Researcher: A loop alanine, small enough to leave its backbone within easy reach, marks this site on an autotransporter outer membrane beta-barrel domain-containing protein from Yersinia frederiksenii.

The target sequence is: TTVNGGTLKAGADNVFSASSDYITQAGGSLDLDGYHQTLQSLNNGGAVNFGGIGGNTLTITGDYTGNNGLLNINSVLEDDGSVTDKLIIAGNTAGNTFVQVNNLGGSGAQTLNGIELITVGGVSEGEFTQQGRIAAGAYDYYLQRGAGSNAANWYLSNAIPTETPEVPGEPSPPRVERPEASGYSANLAAANNLFV

The starting nanobody is: QVQLVESGGGLVQAGGSLRLSCAASGYTFSIGMFGWYRQAPGKERELVAGILIDLGVTYYADSVKGRFTISRDNAKNTVYLQMNSLKPEDTAVYYCAAIDFELGGAIYWGQGTQVTVSS

A model of the two together, with the target as the first chain:
Amino acid sequence: TTVNGGTLKAGADNVFSASSDYITQAGGSLDLDGYHQTLQSLNNGGAVNFGGIGGNTLTITGDYTGNNGLLNINSVLEDDGSVTDKLIIAGNTAGNTFVQVNNLGGSGAQTLNGIELITVGGVSEGEFTQQGRIAAGAYDYYLQRGAGSNAANWYLSNAIPTETPEVPGEPSPPRVERPEASGYSANLAAANNLFV
Amino acid sequence: QVQLVESGGGLVQAGGSLRLSCAASGYTFSIGMFGWYRQAPGKERELVAGILIDLGVTYYADSVKGRFTISRDNAKNTVYLQMNSLKPEDTAVYYCAAIDFELGGAIYWGQGTQVTVSS
């Protein structure tokens, strides 16, 4: 199935074909609309939009290839246990994907190991590049690979990685705080005025 | 605790057949996948075949389509990989895996079984 300039939209869980290969091209999008879906493979040169209120999964039983497409993820940004959309890939990854994360009302909190967004079972050569700032409250989050045995997977983290081993009972590493946190309320008020 | 134990590997001549078995226990998820992965010397581990736990839909890598068949015996809690028309490039350590789609794609690995295909 190829989406060249329009939108293929889910109307329920698992209505896309788990035995079919999917391709999005520039101007085309795959809209999950807040439902869980399983595909055989995905080549993303357009957009993949999770939609909904977060907490939904897109599962690829085979390979995922990024052709500089966009992945729009919704999260309620908090600590490691944040409700978030997730991409699960049983096979290999290749290419590059731009990842935009939309905060759906999370207040922000310190992460320790990070919020798991993307898991990869096979060869993890694909890159997932953060698009834009990801912020909630006073916290900036960064998309990065995991450590050690989790290096194939991708996480949102607001902890600055250190070389110091974790010691039980010790404080977490320093966080990178959002420089515009003091201006956030003003931007929200302006948006509400336009909407009303 | 999820446990996966592979068996059935060995040495076989090109064109021959082998059947791998994976005894699975301790998993509690109902939405997920059992998969067979392989790792040849000097290469990274790759997915070969998969079977969805609830729907039974199968996946095969192009390199094995028509030659390999994944199946599952629910009564024995066992996943099989029937490998026919084997080629020297199929030589690898084969790993059984269980993937929990309900918990963000957590993957549980077996210890592996060696398959060697002589020319």
């Amino acid at each position: 199935t190829t989406v060249n300039g329009g939108t293929l939209k889910a109307g329920a869980d698992n209505v896309f074909s788990a035995s079919s290969d999917y391709i999005t091209q520039a101007g085309g999008s795959l809209d999950l609309d807040g439902y869980h879906q399983t595909l055989q493979s995905l080549n993303n040169g357009g957009a993949v939009n999770f939609g909904g209120i977060g907490g939904n999964t897109l599962t690829i039983t085979g390979d995922y290839t990024g052709n500089n497409g966009l992945l729009n993820i919704n999260s309620v940004l908090e600590d490691d246990g944040s409700v978030t959309d997730k991409l699960i890939i049983a096979g290999n990854t290749a290419g590059n994907t731009f990842v935009q994360v939309n905060n759906l009302g999370g207040s922000g909190a310190q992460t320790l190991n990070g919020i798991e967004l993307i898991t990869v079972g096979g060869v993890s050569e694909g890159e997932f590049t953060q698009q834009g700032r990801i912020a909630a409250g006073a916290y900036d989050y960064y998309l990065q690979r995991g450590a050690g045995s989790n290096a194939a997977n991708w996480y949102l983290s607001n902890a600055i990685p250190t070389e110091t081993p974790e010691v039980p009972g010790e404080p977490s590493p320093p966080r990178v705080e959002r420089p515009e946190a003091s201006g956030y309320s003003a931007n929200l008020a302006a948006a509400n005025n336009l909407f009303v | 605790q999820v446990q996966l134990v592979e068996s059935g590997g060995g040495l076989v001549q090109a064109g021959g057949s082998l059947r791998l078995s994976c005894a699975a226990s301790g998993y509690t998820f109902s939405i997920g996948m059992f998969g067979w992965y392989r790792q040849a010397p000097g290469k990274e581990r790759e997915l070969v075949a998969g079977i969805l736990i609830d729907l039974g839909v199968t996946y095969y890598a192009d390199s094995v389509k028509g030659r390999f068949t994944i199946s599952r015996d629910n009564a024995k809690n066992t996943v099989y990989l029937q490998m026919n028309s084997l080629k020297p490039e199929d030589t690898a350590v084969y790993y059984c895996a269980a993937i929990d789609f309900e918990l963000g794609g957590a993957i549980y690995w077996g210890q592996g079984t060696q398959v060697t295909v002589s020319s």

How do they meet?

Modeller: All structures and binding effects here come from computation, and only experiments could confirm them. Numbering runs sequentially along each chain, without an antibody scheme. That alanine is target Ala90. The binder's Tyr37 hydrogen-bonds to its backbone, while Met33, Leu47 and Ile99 gather around it. Nearby, binder Phe101 rests on target Thr59.

Researcher: What does Met33Ile do in CDR1?

Modeller: It is predicted to be harmful. Methionine lies against target Thr61 and Ala90, whereas the isoleucine design has no reliable placement. A shorter, branched side chain may fail to span those residues.

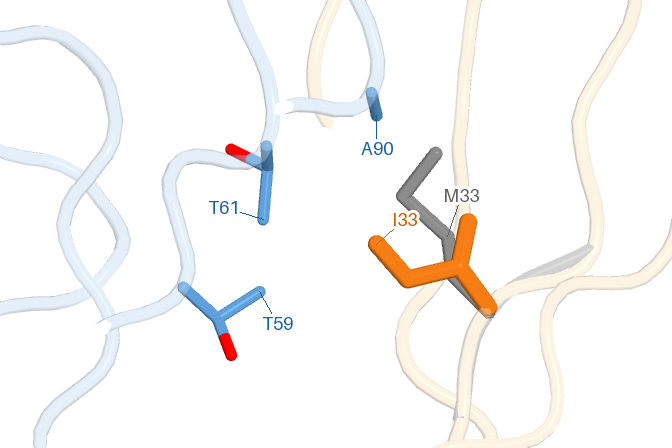
Met33Ile is overlaid on the earlier pose near target Thr59, Thr61 and Ala90, with the old side chain gray, the new one orange and target residues blue. In every panel, a dashed line is a polar contact in that particular model; only those that persist from model to model count as bonds in the text.

Researcher: And Ile107Ser, in CDR3?

Modeller: That design is expected to be a weaker binder, so the start remains the running best. Isoleucine only grazes target Val120 and Gly121, yet with serine the binding position becomes uncertain. Nonpolar bulk may matter more here than those light contacts suggest.

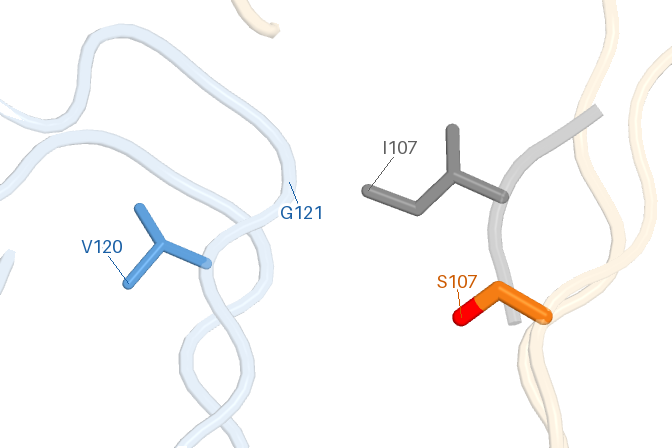
Ile107Ser is shown beside target Val120 and Gly121.

Researcher: What about Leu103Arg in the same loop?

Modeller: It is predicted to be advantageous and is carried forward. Leucine has no lasting contact with the target. In a shifted pose, arginine lies against target His36 and hydrogen-bonds to it and to Asn56. Its length and polar tip plausibly suit these polar loop residues.

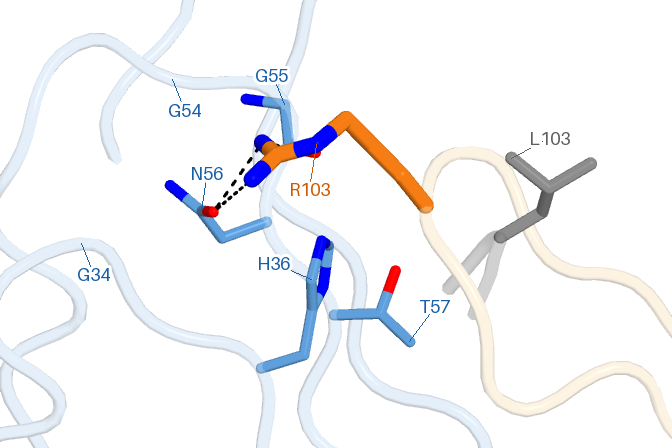
Leu103Arg appears in the new pose with the old binder overlaid, near target His36, Gly55 and Asn56.

Researcher: How does Met33Leu fare on that background?

Modeller: It is predicted to be very damaging. Methionine's fit against target Thr61 and Ala90 gives way to a complex that cannot be placed with confidence. Leucine is also hydrophobic, which suggests that shape matters here.

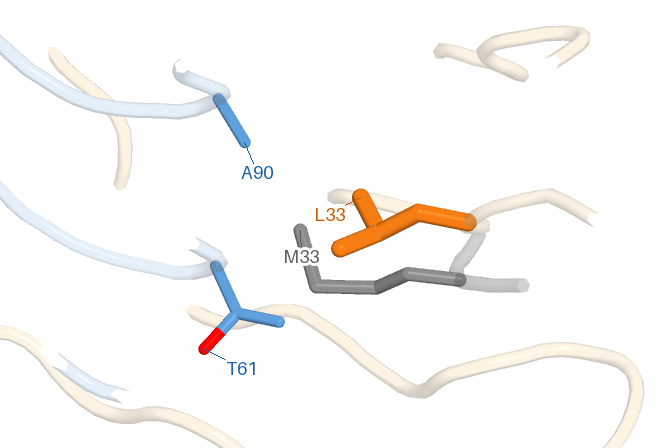
Met33Leu is shown with target Thr61 and Ala90.

Researcher: What follows from Ile53Val in CDR2?

Modeller: This design is expected to be a stronger binder and becomes the running best. Neither side chain touches the target consistently. Elsewhere, binder Arg103 gains contact with target Gly55, and binder Phe101 loses contact with target Thr61. These changes do not clearly explain the gain.

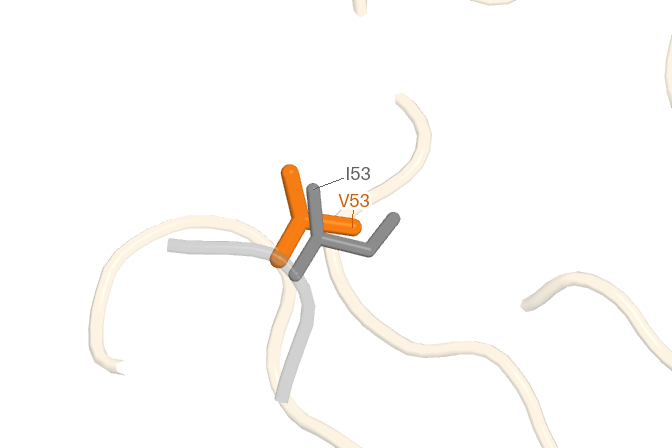
Ile53Val is shown with no target residue close enough to draw.

Researcher: And Gly105Asn in CDR3?

Modeller: It is predicted to be harmless but no real help, so glycine stays. Glycine's backbone hydrogen bond to target Lys86 is replaced by a glancing contact with Glu116, and the pose moves. Binder Leu52 and Tyr59 gain packing while Phe101, Arg103 and Ile107 lose some, perhaps an even trade.

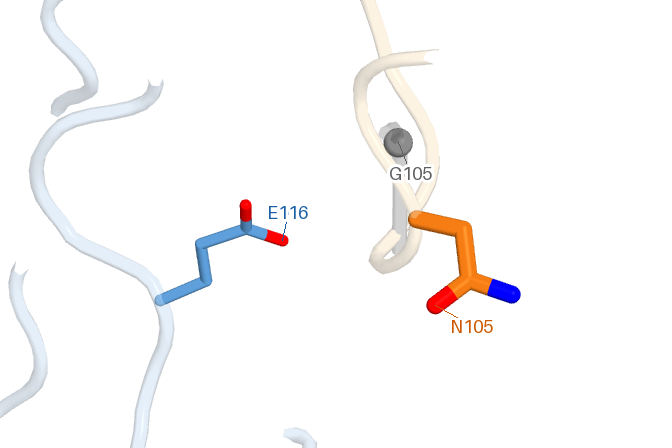
Gly105Asn appears near target Glu116, with the old binder overlaid on the new pose.

Researcher: What happens with Phe101Leu, also in CDR3?

Modeller: The substitution is predicted to be damaging. Phenylalanine covers target Thr38 and Thr59, while leucine meets Thr59 and Ile88 in an altered pose. Binder Leu52 and Tyr59 gain contacts, but Arg103 leaves target Gly55, and binder Ile107 leaves target Ile88 and Thr119. A flat ring may cover the strand threonines better.

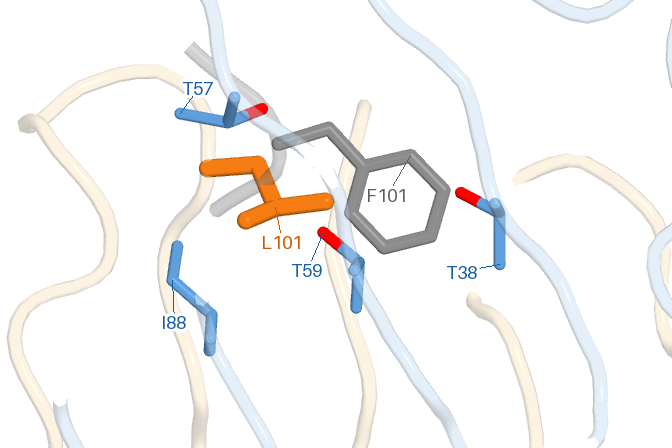
Phe101Leu is shown among target Thr38, Thr57, Thr59 and Ile88.

Researcher: And Phe101Tyr?

Modeller: Tyrosine is predicted to be harmful too. It keeps target Thr59 but loses Thr38 as the pose changes, although binder Ile99 picks up target Ile88. A ring alone seems insufficient, and the added hydroxyl may be hard to accommodate.

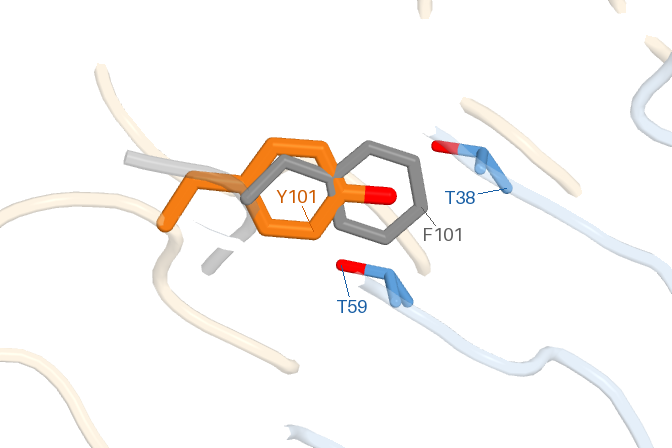
Phe101Tyr is shown beside target Thr38 and Thr59.

Researcher: What does Ile107Arg do?

Modeller: The design is expected to be a much weaker binder. In the running best, isoleucine nestles against target Ile88 and Thr119, while arginine leaves no dependable pose. A long, charged side chain probably suits that largely nonpolar strand patch poorly.

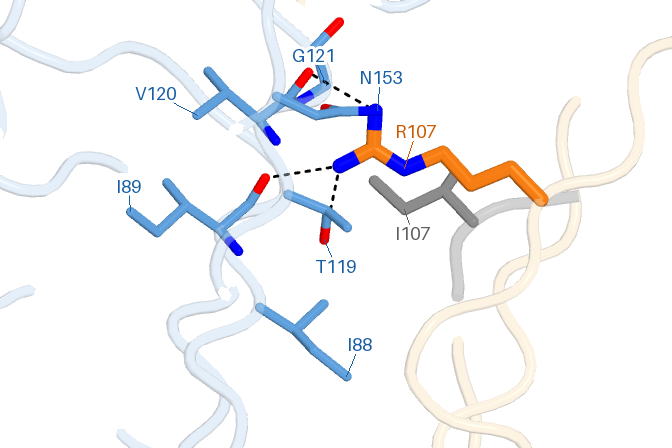
Ile107Arg is shown with target residues including Ile88, Thr119 and Gly121.

Researcher: How about Ile107Tyr?

Modeller: It is predicted to be very harmful. Tyrosine hydrogen-bonds to the backbone of target Ile89 and Gly121 and touches Thr119 and Gly121, but gives up Ile88. The binder shifts, gaining contacts through Leu52, Val57 and Tyr59 and losing some through Phe101, Arg103 and Trp109. The new hydrogen bonds apparently cannot repay the disturbed fit.

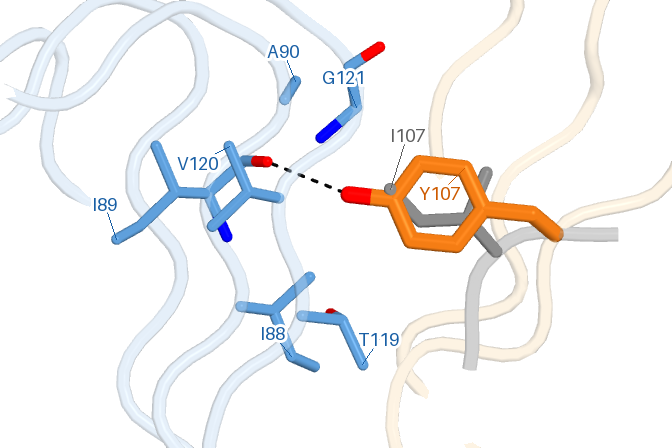
Ile107Tyr is shown near target Ile88, Ile89, Thr119 and Gly121.

Researcher: What does Met33Ile do now that the binder carries Ile53Val+Leu103Arg?

Modeller: Here it is predicted to be severely damaging. Methionine still bridges target Thr61 and Ala90, and isoleucine again leaves the placement unresolved. The gains elsewhere do not seem to relax this position's demands.

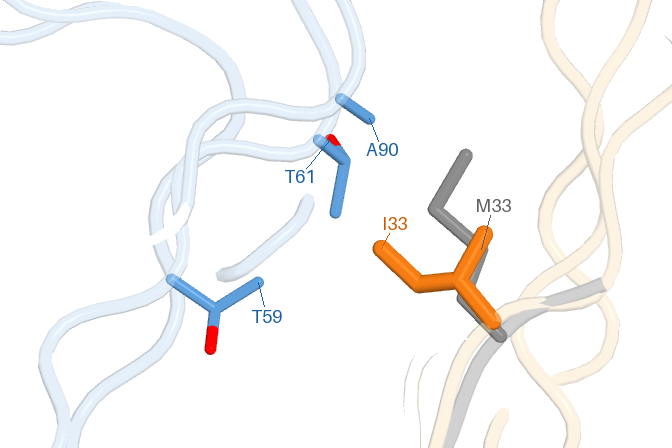
Met33Ile is overlaid on the earlier pose beside target Thr59, Thr61 and Ala90.

Researcher: And a polar residue there, Met33Asn?

Modeller: A far weaker binder is expected, with no trustworthy pose. Asparagine probably lacks both the reach and the nonpolar surface that methionine offers target Thr61 and Ala90.

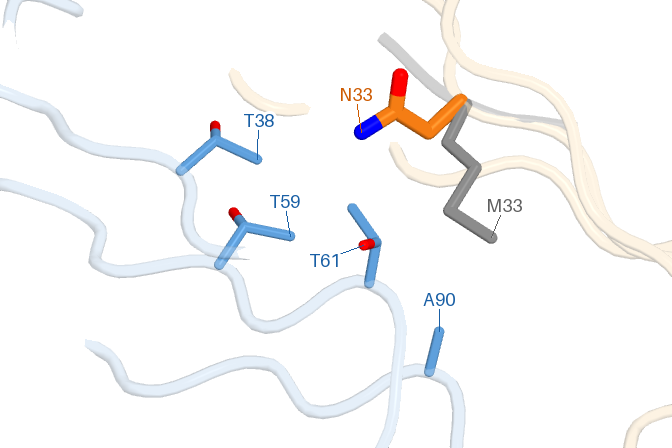
Met33Asn is overlaid on the earlier pose near target Thr38, Thr59, Thr61 and Ala90.

Researcher: What comes of Glu102Gly in CDR3?

Modeller: It is predicted to be helpful and joins the running best. Glutamate only brushes target His36 and Thr57, whereas glycine makes a backbone hydrogen bond to Thr57. Dropping the side chain may let the loop bend closer to that strand.

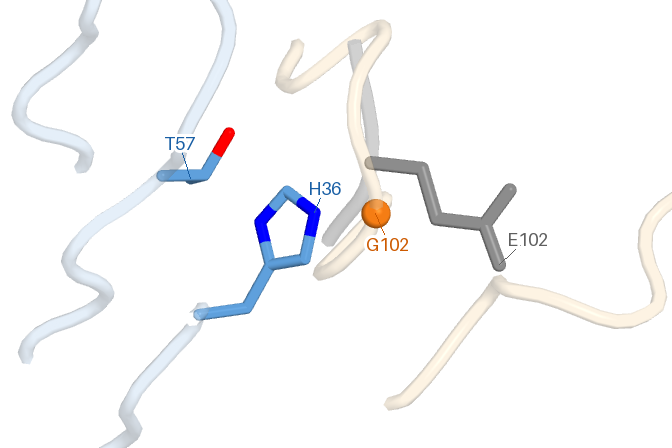
Glu102Gly is shown with target His36 and Thr57.

Researcher: With that glycine next door, how does Phe101Leu fare?

Modeller: It is again predicted to be harmful. Leucine holds on to target Thr59 but not Thr38. Every replacement of this phenylalanine shares that loss, suggesting that covering both threonines matters.

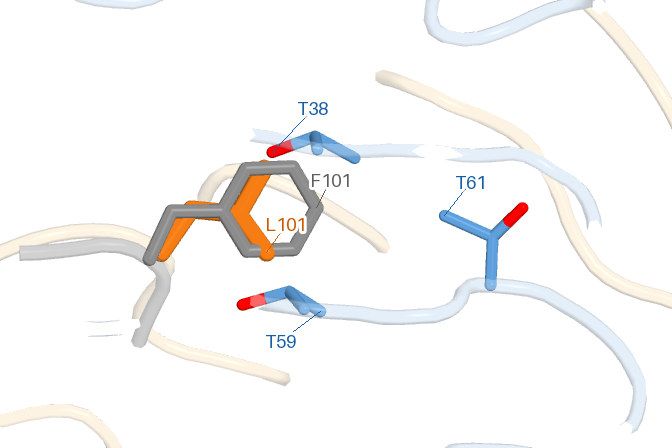
Phe101Leu is shown near target Thr38, Thr59 and Thr61.

Researcher: What about Leu55Gly in the binder's CDR2?

Modeller: This substitution is predicted to be advantageous and is kept. Neither residue has a persistent partner on the target, so the contacts offer no explanation. Glycine might ease a turn in the loop, but that is conjecture.

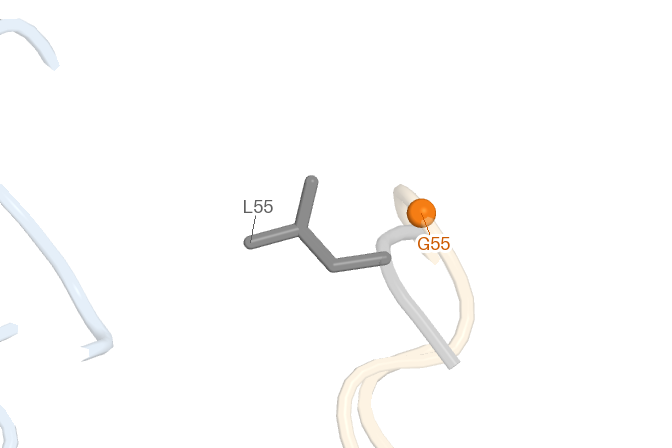
Leu55Gly is shown without target residues, as none lies near enough.

Researcher: And Gly102Met?

Modeller: That design is expected to be a weaker binder. Methionine leans on target His36, but the backbone hydrogen bond to Thr57 disappears. As with glutamate, having a side chain here may hinder the backbone's approach.

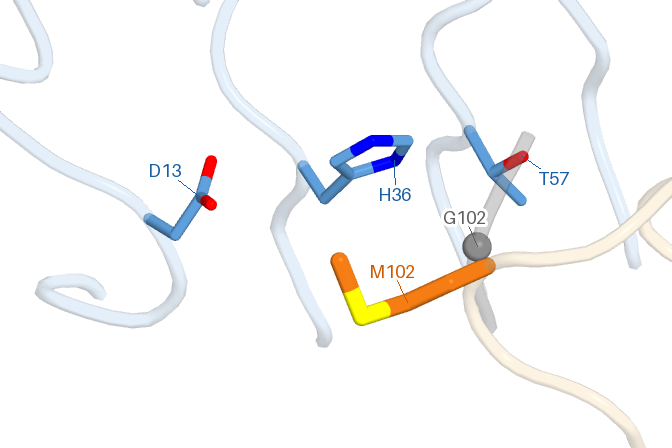
Gly102Met is shown with target Asp13, His36 and Thr57.

Researcher: What does Ile107Val do?

Modeller: It is predicted to be highly damaging, though valine is just one carbon smaller. Isoleucine's snug contact with target Ile88 and Thr119 dwindles to a light touch, and the pose shifts. Binder Arg103 gains a hydrogen bond to the backbone of target Gly55, and the backbone of binder Gly104 gains one to target Lys86, but these apparently cannot replace the packing.

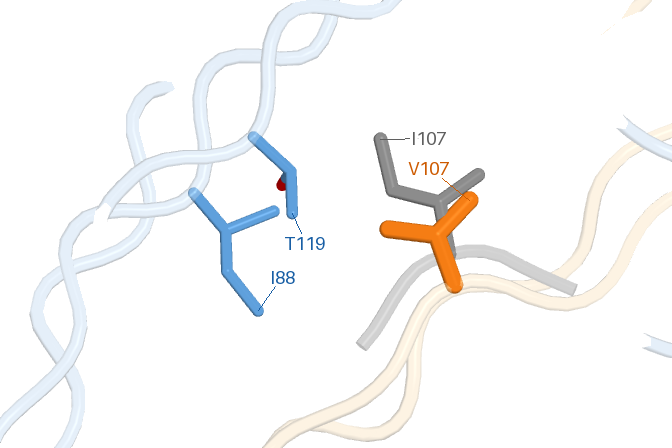
Ile107Val appears beside target Ile88 and Thr119, with the old binder overlaid on the new pose.

Researcher: Which design is best overall?

Modeller: The one carrying Ile53Val+Leu55Gly+Glu102Gly+Leu103Arg. It is expected to be a much stronger binder than the start, and its interface is modelled with confidence.

Its sequence is: QVQLVESGGGLVQAGGSLRLSCAASGYTFSIGMFGWYRQAPGKERELVAGILVDGGVTYYADSVKGRFTISRDNAKNTVYLQMNSLKPEDTAVYYCAAIDFGRGGAIYWGQGTQVTVSS

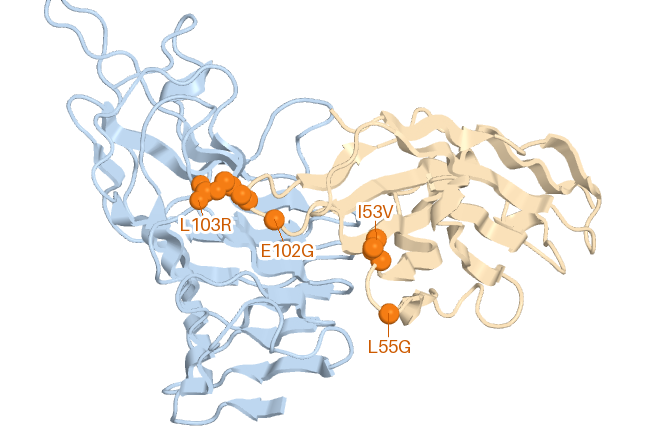
The whole final complex shows the target in pale blue and the binder in pale orange, with side chains that differ from the start as orange spheres.

Researcher: So what does this target want from a binder?

Modeller: The predictions favor closely fitted nonpolar side chains: flexible, unbranched Met33 against target Thr61 and Ala90, the plain ring of Phe101 across target Thr38 and Thr59, and Ile107 against target Ile88 and Thr119.

Around them, binder Leu47 and Ile99 flank target Ala90, binder Tyr37 and Arg45 hydrogen-bond to the backbone of target Ala90 and Gly121 respectively, and binder Trp109 rests on that glycine. Binder Glu44 touches target Val123 but sits near the like-charged Glu125. No substitution tests these positions.

In CDR3, the predictions favor glycine at 102, whose backbone reaches target Thr57, and arginine at 103. That arginine ends up against target Gly55 without its earlier hydrogen bonds, so they may not be the whole reason for its benefit. In CDR2, the smaller Val53 and Gly55 are favored despite making no steady contact.

The changes to avoid are branched or polar replacements at binder position 33, leucine or tyrosine at 101, long side chains at 102, and smaller, bulkier or charged residues at 107. On this surface, the predictions favor preserving close packing over trading it for extra hydrogen bonds.